# Designing a minibinder for a DUF4265 domain-containing protein

How does a small helical protein cover a surface that mixes aromatic rings with charged groups? Burying rings is generally favorable, while burying a charge without a partner is costly. This site on the DUF4265 domain-containing protein from Corallococcus sp. AB011P presents both.

Target sequence: MSCAGVIPTVDHARHLDSSDRVVLVEGLATGDEIKLTGEALDTFKVLKRGGNFSAWIFFPKEGMNQGPEMTRLQREAAELGGQLDGGAVTSLIFTMPASIGFDRIADFFDLAVSRIEGAVWMFVNAYDPLTKKPLDWWSRG

Starting 65-residue minibinder: MSEEEKKLYLEVSIRRFKSYVEELNGDDPIGKRTIKFSKAMVEHYEDLLKKYEKEGLAAYDKWFI

In silico complex, binder last:
């Protein structure tokens, strides 16, 4: 997350690497342009969607988000055009350009977690957290 | 974040993930996935609150996303 001036751009990789390890910002994805509407980081308006999905994988046990299988997952995501932004003890966060295709991205992560007991995932920025409706940027085409 | 802010964040997040479970359309593939994720997060965050009560702040920092 960036707080740099009039048109800050979201960067989940920078946020996840922070020593304070605060949460990723639900409803936003790397590349979104926002306007801060106050002094706190959670007071903002989205000015422009950056065209990326943000995918959050949660693992039920420490250590499951590491190792050669996860290195392969990172490589496969990169081959699709996405990137691993980082993670914490029980998570990984990916940025996937929507141009890859919603279904292709979803199939990729559905397959990935199907091989890992207890792992689950979701798009962070697919639903409006207040209305619970799909967000317009991806759902209208 | 302070200790109190971390605890509040977990409590607010649990309520939000429960609302996804209750309100999203489970027949829709995106909704179904989000509901499954949300159930896991409720369980995880509730367990963290228990660990906080037993082990204090250090447990939060280790397991916090």
């Amino acid at each position: 997350m960036s707080c740099a001036g009039v048109i800050p751009t979201v960067d989940h990789a920078r946020h996840l690497d922070s020593s304070d390890r605060v949460v990723l910002v639900e409803g936003l994805a790397t590349g979104d342009e926002i306007k801060l509407t106050g002094e706190a980081l959670d007071t903002f308006k989205v000015l422009k969607r950056g065209g990326n999905f943000s995918a959050w994988i949660f693992f039920p046990k420490e250590g499951m988000n590491q190792g050669p299988e996860m290195t392969r997952l990172q490589r496969e995501a990169a081959e699709l055009g996405g990137q691993l932004d980082g993670g914490a003890v029980t998570s990984l966060i990916f940025t996937m350009p929507a141009s890859i295709g919603f279904d292709r991205i979803a199939d990729f992560f559905d397959l990935a977690v199907s091989r890992i007991e207890g792992a689950v995932w979701m798009f962070v920025n697919a639903y409006d957290p207040l209305t619970k409706k799909p967000l317009d940027w991806w759902s209208r085409g | 974040m302070s200790e109190e802010e971390k605890k509040l964040y977990l409590e607010v997040s649990i309520r939000r993930f429960k609302s996804y479970v209750e309100e999203l359309n489970g027949d829709d593939p995106i909704g179904k996935r989000t509901i499954k994720f949300s159930k896991a997060m409720v369980e995880h965050y509730e367990d963290l609150l228990k660990k906080y009560e037993k082990e204090g702040l250090a447990a939060y920092d280790k397991w916090f996303i």

All structures and binding effects described here are computed predictions, and none is a laboratory measurement. Each step mutates the running best, initially the starting binder, and mutations carry forward only when the variant scores above it.

## Step 1: Met41→Ile

Q: Met41, in helix 2, rests against the target's Trp56 and Phe58. How does isoleucine compare?

A: It scores below the running best. Ile41 keeps Phe58 but loses Trp56, suggesting that a shorter, branched chain cannot span both rings.

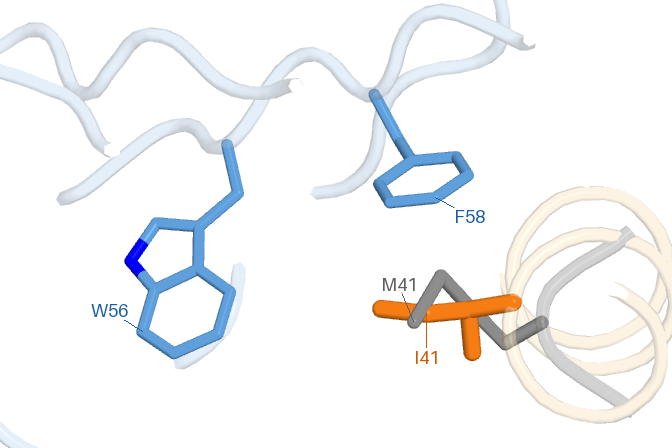
Met41→Ile beside Trp56 and Phe58, with the old side chain gray, the new one orange and target residues blue. Only one of the repeated predictions is pictured each time, with dashes for its possible hydrogen bonds; only those that persist from model to model count as bonds in the text.

## Step 2: Ile65→Gln

Q: The terminal Ile65 contacts target Trp56 and Ser91. What does a polar amide do here?

A: The score hardly moves. Gln65 only grazes target Arg21, so the original contacts seem dispensable in this design.

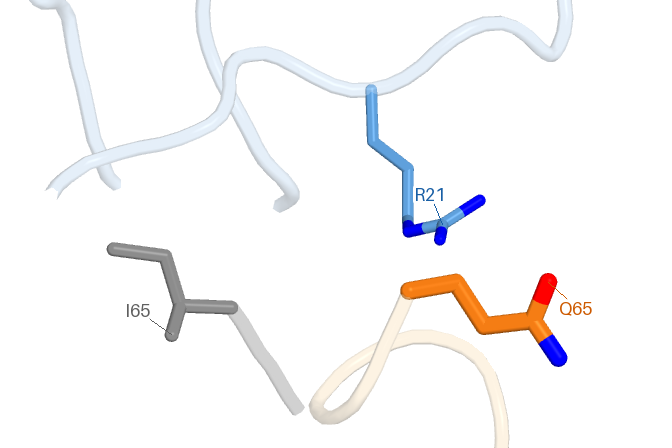
Ile65→Gln near target Arg21, with the old binder overlaid on the new pose.

## Step 3: Arg16→Leu

Q: Arg16, in helix 1, forms a salt bridge with target Glu26. What follows when leucine replaces it?

A: The variant is superior by the score and becomes the running best. In a shifted pose, the leucine meets target Pro129, and binder Phe17 gains target Met122. This nonpolar packing may outweigh an ion pair weakened by water.

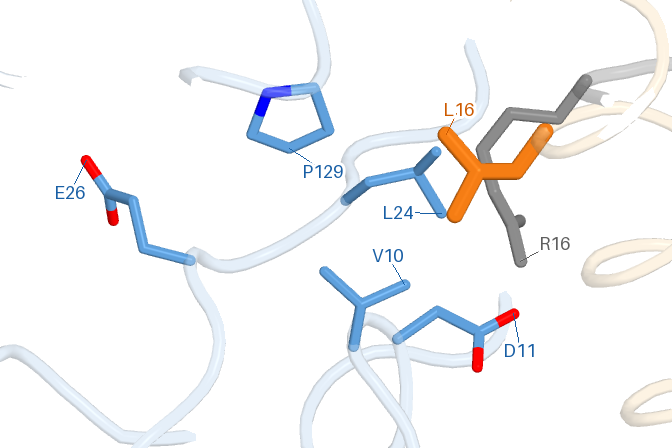
Arg16→Leu with target Leu24, Glu26 and Pro129.

## Step 4: Phe17→Val

Q: Phe17, in helix 1, lies against target Trp56 and Met122. How does valine fare?

A: It scores far below the running best, and no reliable binding pose emerges. Valine is probably too small to fill the ring's space.

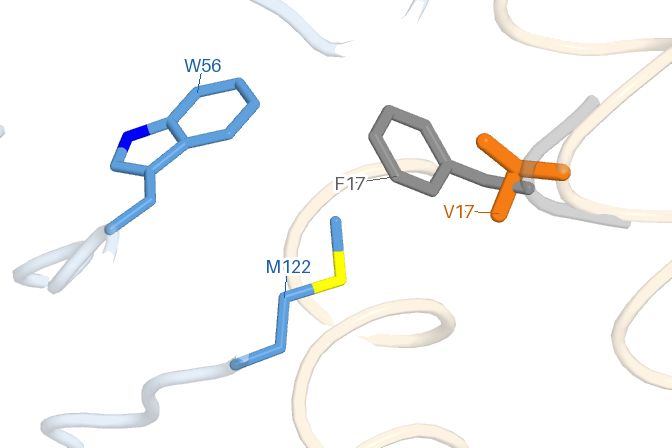
Phe17→Val near target Trp56 and Met122, with the variant overlaid on the earlier pose.

## Step 5: Ile30→Asn

Q: Ile30, in helix 2, touches target Phe102 and Tyr127. What is the effect of asparagine?

A: It scores above the running best and is kept. Asn30 retains Phe102, while binder Thr34 picks up Tyr127. An amide may suit a partly exposed position, though the contacts do not clearly explain the gain.

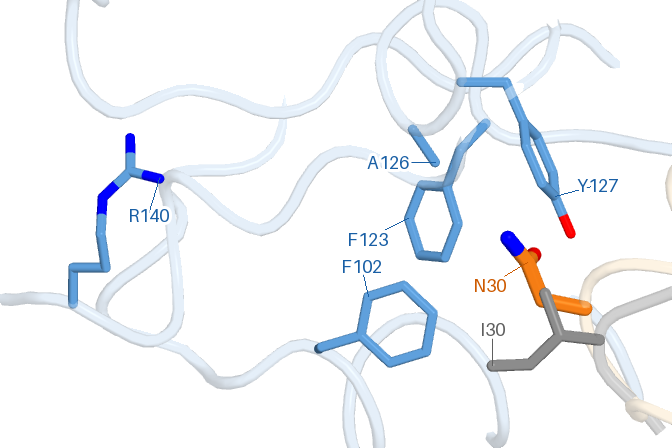
Ile30→Asn among target Phe102, Phe123 and Tyr127.

## Step 6: Tyr60→Phe

Q: Tyr60, in helix 3, makes no lasting target contact. What does removing its hydroxyl do?

A: The designs score about level. Phe60 also stays off the target, consistent with a position outside the interface.

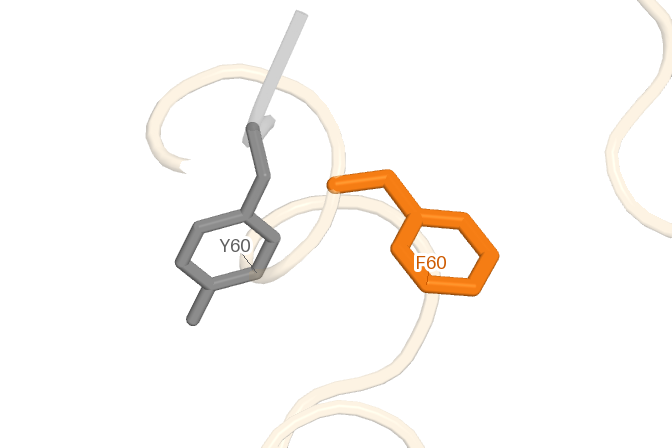
Tyr60→Phe, with no target residue close enough to draw.

## Step 7: Gly26→Pro

Q: Gly26 sits in a binder loop without a regular target partner. How does rigid proline compare?

A: The score is essentially unchanged. Pro26 finds no partner either, although the pose shifts and binder Asn30 reaches target Tyr127. The loop apparently tolerates the restriction.

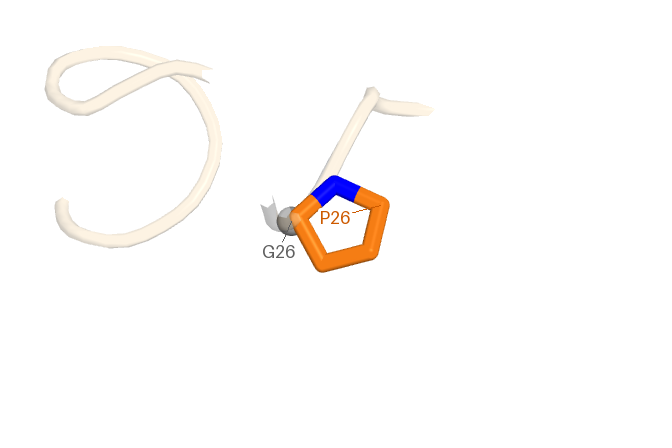
Gly26→Pro, with no target residue within drawing range.

## Step 8: Tyr60→Phe, Asp61→Leu and Phe64→Gly

Q: Tyr60 and Asp61 in helix 3, and Phe64 in the tail, lack persistent target contacts. What happens when all three change?

A: The variant roughly ties the running best. The pose shifts, Gly64 makes a backbone hydrogen bond to target Arg21, and binder Lys62 loses target Val89. These changes may offset each other or simply matter little.

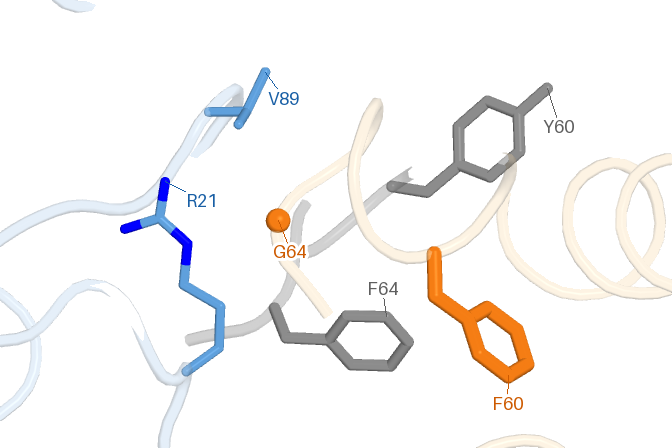
Phe64→Gly and Tyr60→Phe with target Arg21 and Val89.

## Step 9: Ser13→Lys, His44→Phe and Phe64→Gly

Q: Ser13 in helix 1 brushes target Ile7, His44 in helix 2 meets target Phe58, and Phe64 has no stable partner. How does this combination score?

A: About the same as the running best. With the pose shifted, Lys13 forms a salt bridge with target Glu26, Phe44 keeps Phe58, and Gly64 skims target Arg21 and Ala88. An added ion pair does not guarantee a net gain.

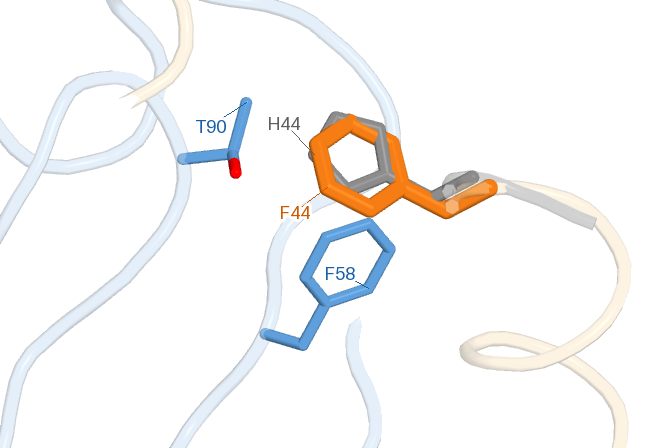
His44→Phe beside target Phe58 and Thr90.

## Step 10: Ser13→Ile, Phe17→Leu and Met41→Lys

Q: Ser13 grazes target Ile7, while Phe17 and Met41 share target Trp56 and touch its neighbors Met122 and Phe58, respectively. What do these mutations do together?

A: The variant is far inferior by the score. It adopts a different pose, with Ile13 off the target, Leu17 brushing target Glu26, and Lys41 pairing with that glutamate while retaining Phe58. Losing nonpolar cover over Trp56 is a plausible cause, but no single mutation can be blamed.

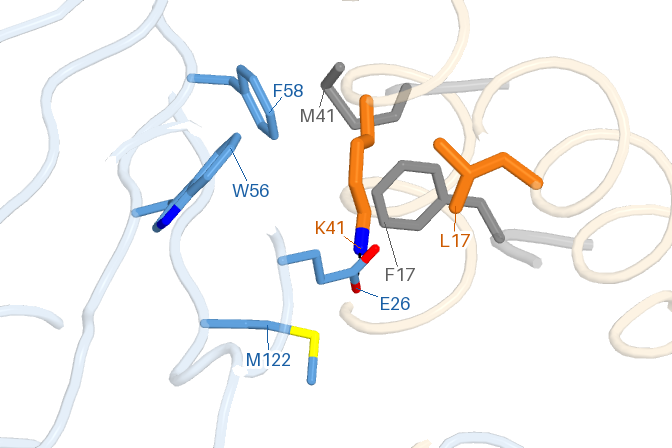
Met41→Lys and Phe17→Leu with target Glu26, Trp56, Phe58 and Met122.

## Step 11: Glu53→Asp

Q: Glu53, in helix 2, has no consistent target contact. What does shortening it do?

A: It leaves the score about where it was. Asp53 keeps the charge and remains outside the interface, which probably explains the tie.

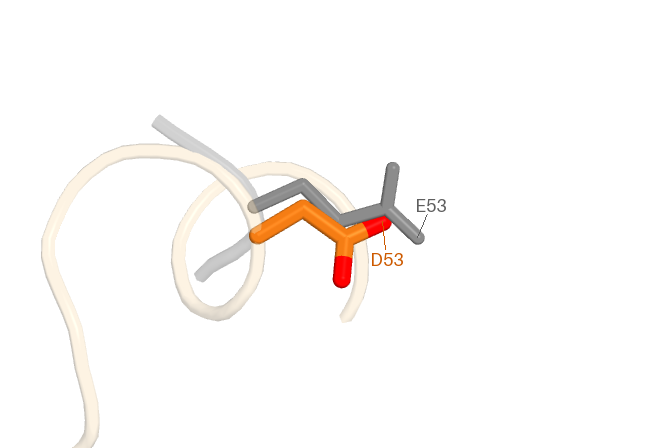
Glu53→Asp, with no target residue near enough to show.

## Step 12: Phe37→Glu

Q: Phe37, in helix 2, nestles among target Trp56, Phe58, Val120, Trp121 and Met122. How does glutamate fare there?

A: It scores far below the running best. The binder sits differently, and Glu37 holds no lasting contact. A carboxylate likely costs too much to bury in this nonpolar patch.

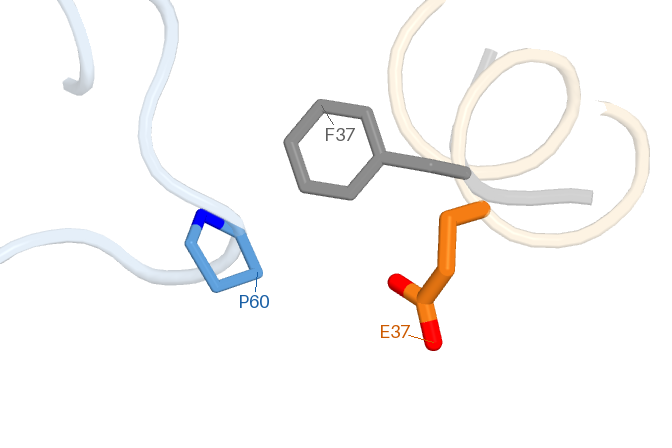
Phe37→Glu near target Pro60, with the old binder overlaid on the new pose.

## Step 13: Phe37→His

Q: What happens when histidine, another aromatic residue, takes Phe37's place in that same patch?

A: By the score, it is greatly inferior. In a shifted pose, His37 touches target Val120 and hydrogen-bonds to the Trp121 backbone, but loses Trp56, Phe58 and Met122. A smaller, polar ring appears unable to replace the phenyl group's packing.

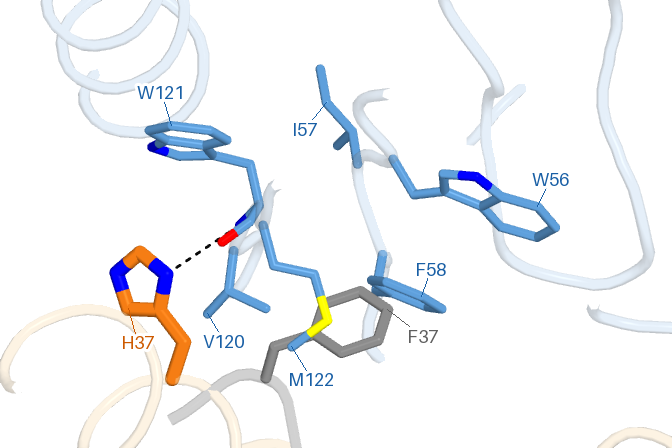
Phe37→His among target Trp56, Phe58, Val120, Trp121 and Met122.

## Step 14: Asp28→Tyr, Met41→Lys and Lys62→Met

Q: Loop residue Asp28 grazes target Tyr127, and Met41 spans target Trp56 and Phe58. Lys62, in helix 3, pairs with target Glu62 and touches Val89. What follows from replacing all three?

A: The score falls far below the running best's. The pose shifts: Tyr28 meets target Tyr127 and Pro134, Met62 meets target Val23 and Leu24, and Lys41 keeps Phe58 and hydrogen-bonds to target Ser91. Binder positions 17 and 41 both lose Trp56, and the Glu62 salt bridge disappears. Either loss could contribute.

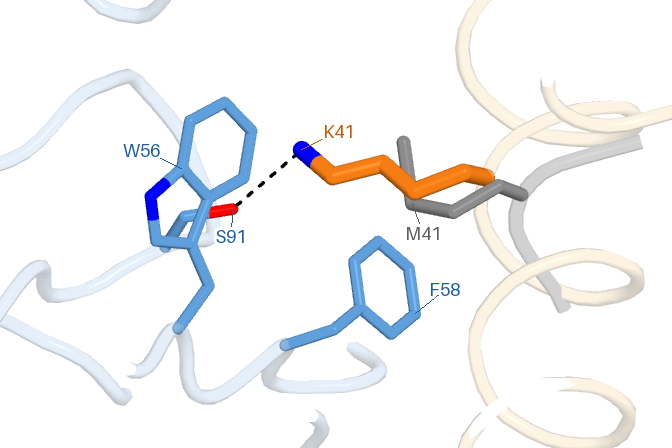
Met41→Lys with target Trp56, Phe58 and Ser91.

## Step 15: Arg33→Leu

Q: Arg33, in helix 2, forms a salt bridge with target Asp110 and lies along Trp121 and Met122. How does leucine compare?

A: It is far inferior by the score. The pose shifts, and Leu33 retains both nonpolar partners, which points to the lost salt bridge as the cause. The same substitution helps at binder position 16, so its value depends on the surroundings.

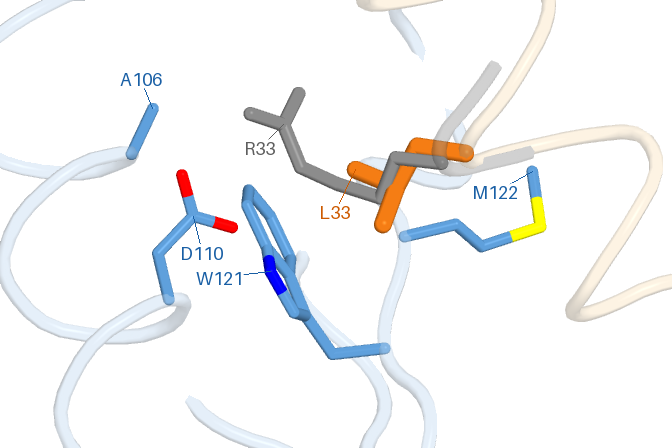
Arg33→Leu beside target Asp110, Trp121 and Met122.

## Step 16: Ile65→Tyr

Q: In the running best, Ile65 only brushes target Ala4, Gly5 and Ala88. What does tyrosine do?

A: It makes no appreciable difference to the score. The pose shifts, and Tyr65 merely skims target Leu24 and Ala88, apparently finding no snug place for its ring.

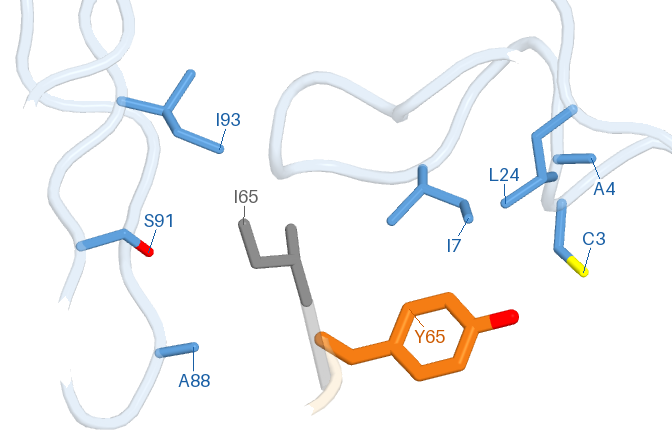
Ile65→Tyr near target Ala4, Leu24, Ala88 and Ile93.

## Step 17: Leu24→Phe

Q: The binder's loop residue Leu24 rests on target Tyr127 and Lys132. How does phenylalanine fare?

A: It scores on a par with the running best. Phe24 keeps both partners in a shifted pose. Binder Glu23 gains a salt bridge to Lys132, while binder Gly31 and Thr34 lose Tyr127, possibly an even trade.

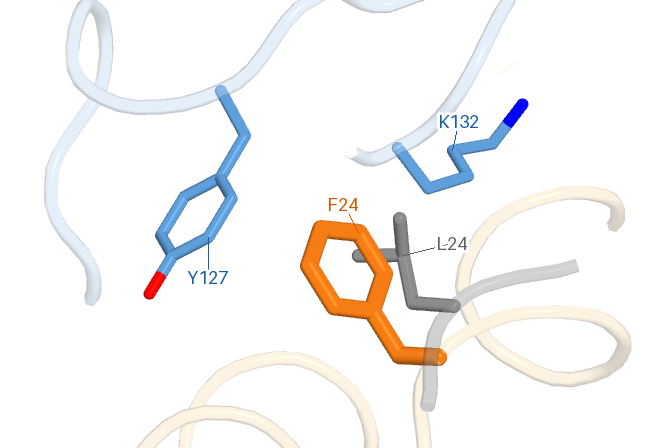
Leu24→Phe against target Tyr127 and Lys132.

## Step 18: Ser13→Lys, Tyr60→Phe and Trp63→Tyr

Q: Ser13 lightly touches target Ile7, Tyr60 has no regular partner, and Trp63 in helix 3 lies on target Val89 and Thr90. What is the combined effect?

A: This variant scores above the running best and replaces it. Lys13 forms a salt bridge with target Glu26, and Tyr63 hydrogen-bonds to target Glu62 while keeping Val89 and Thr90. Binder Ile65 gains packing with target Leu16 and a backbone hydrogen bond with target Leu24.

The added polar pairings may work together. Lys13 and Phe60 each appear in earlier ties, but Tyr63 is never tested alone, so the credit belongs to the set.

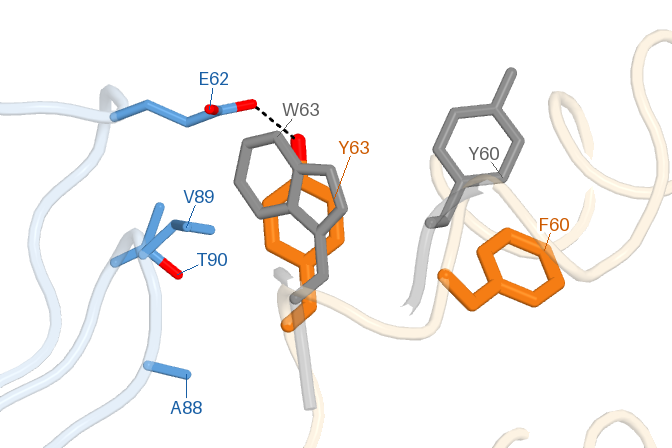
Trp63→Tyr and Tyr60→Phe with target Glu62, Val89 and Thr90.

## Step 19: Phe37→Thr, Lys62→Val and Phe64→Glu

Q: Phe37 fills the patch around target Trp56, Lys62 bonds with target Glu62 and the Val89 backbone, and Phe64 grazes target Ala88. How do these mutations fare?

A: Together they score far below the running best. Thr37 keeps most of the patch and hydrogen-bonds to the backbone of target Trp121, but both it and binder Phe17 lose Trp56. Glu64 meets Val89, Val62 leaves the target, and binder Tyr63 loses its hydrogen bond to Glu62. Reduced aromatic packing and lost polar pairings may both matter.

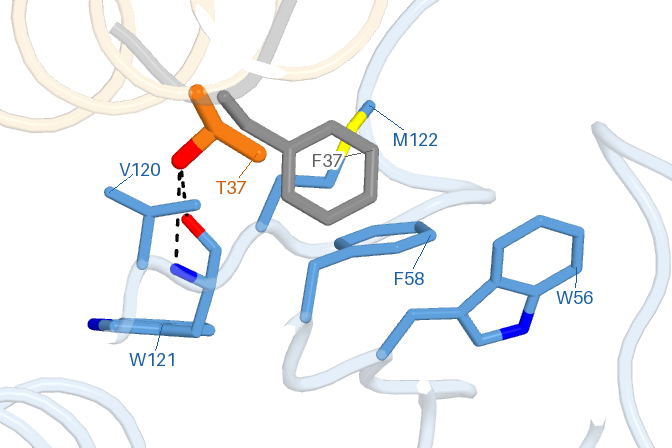
Phe37→Thr among target Trp56, Phe58, Val120, Trp121 and Met122.

## The final design

The overall best comes from step 18 and carries Ser13→Lys, Arg16→Leu, Ile30→Asn, Tyr60→Phe and Trp63→Tyr. It scores far above the start, and its interface is predicted with confidence.

Final sequence: MSEEEKKLYLEVKIRLFKSYVEELNGDDPNGKRTIKFSKAMVEHYEDLLKKYEKEGLAAFDKYFI

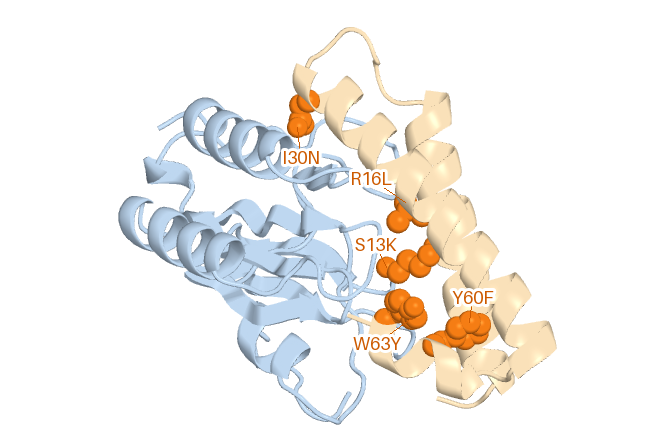
The final complex, with the target pale blue, the binder pale orange and side chains that differ from the start as orange spheres.

## What this target wants from a binder

The predictions favor a nonpolar core in which binder Phe17, Phe37 and Met41 cover the target's strands around Trp56, Phe58 and Met122. Phenyl rings suit positions 17 and 37, and a long, flexible nonpolar chain suits position 41.

Around that core, they favor matched polar groups, most clearly binder Arg33 against target Asp110. Binder Lys13 facing target Glu26, and binder Lys62 and Tyr63 facing target Glu62, have support only from combined mutations. Leucine is preferred to arginine at binder position 16, near target Pro129, and asparagine to isoleucine at position 30, near target Phe102. Binder positions 24, 26, 53, 60 and 65 tolerate the replacements tried.

The predictions disfavor shrinking the core side chains, placing polar or charged groups among them, and giving up the salt bridge to target Asp110.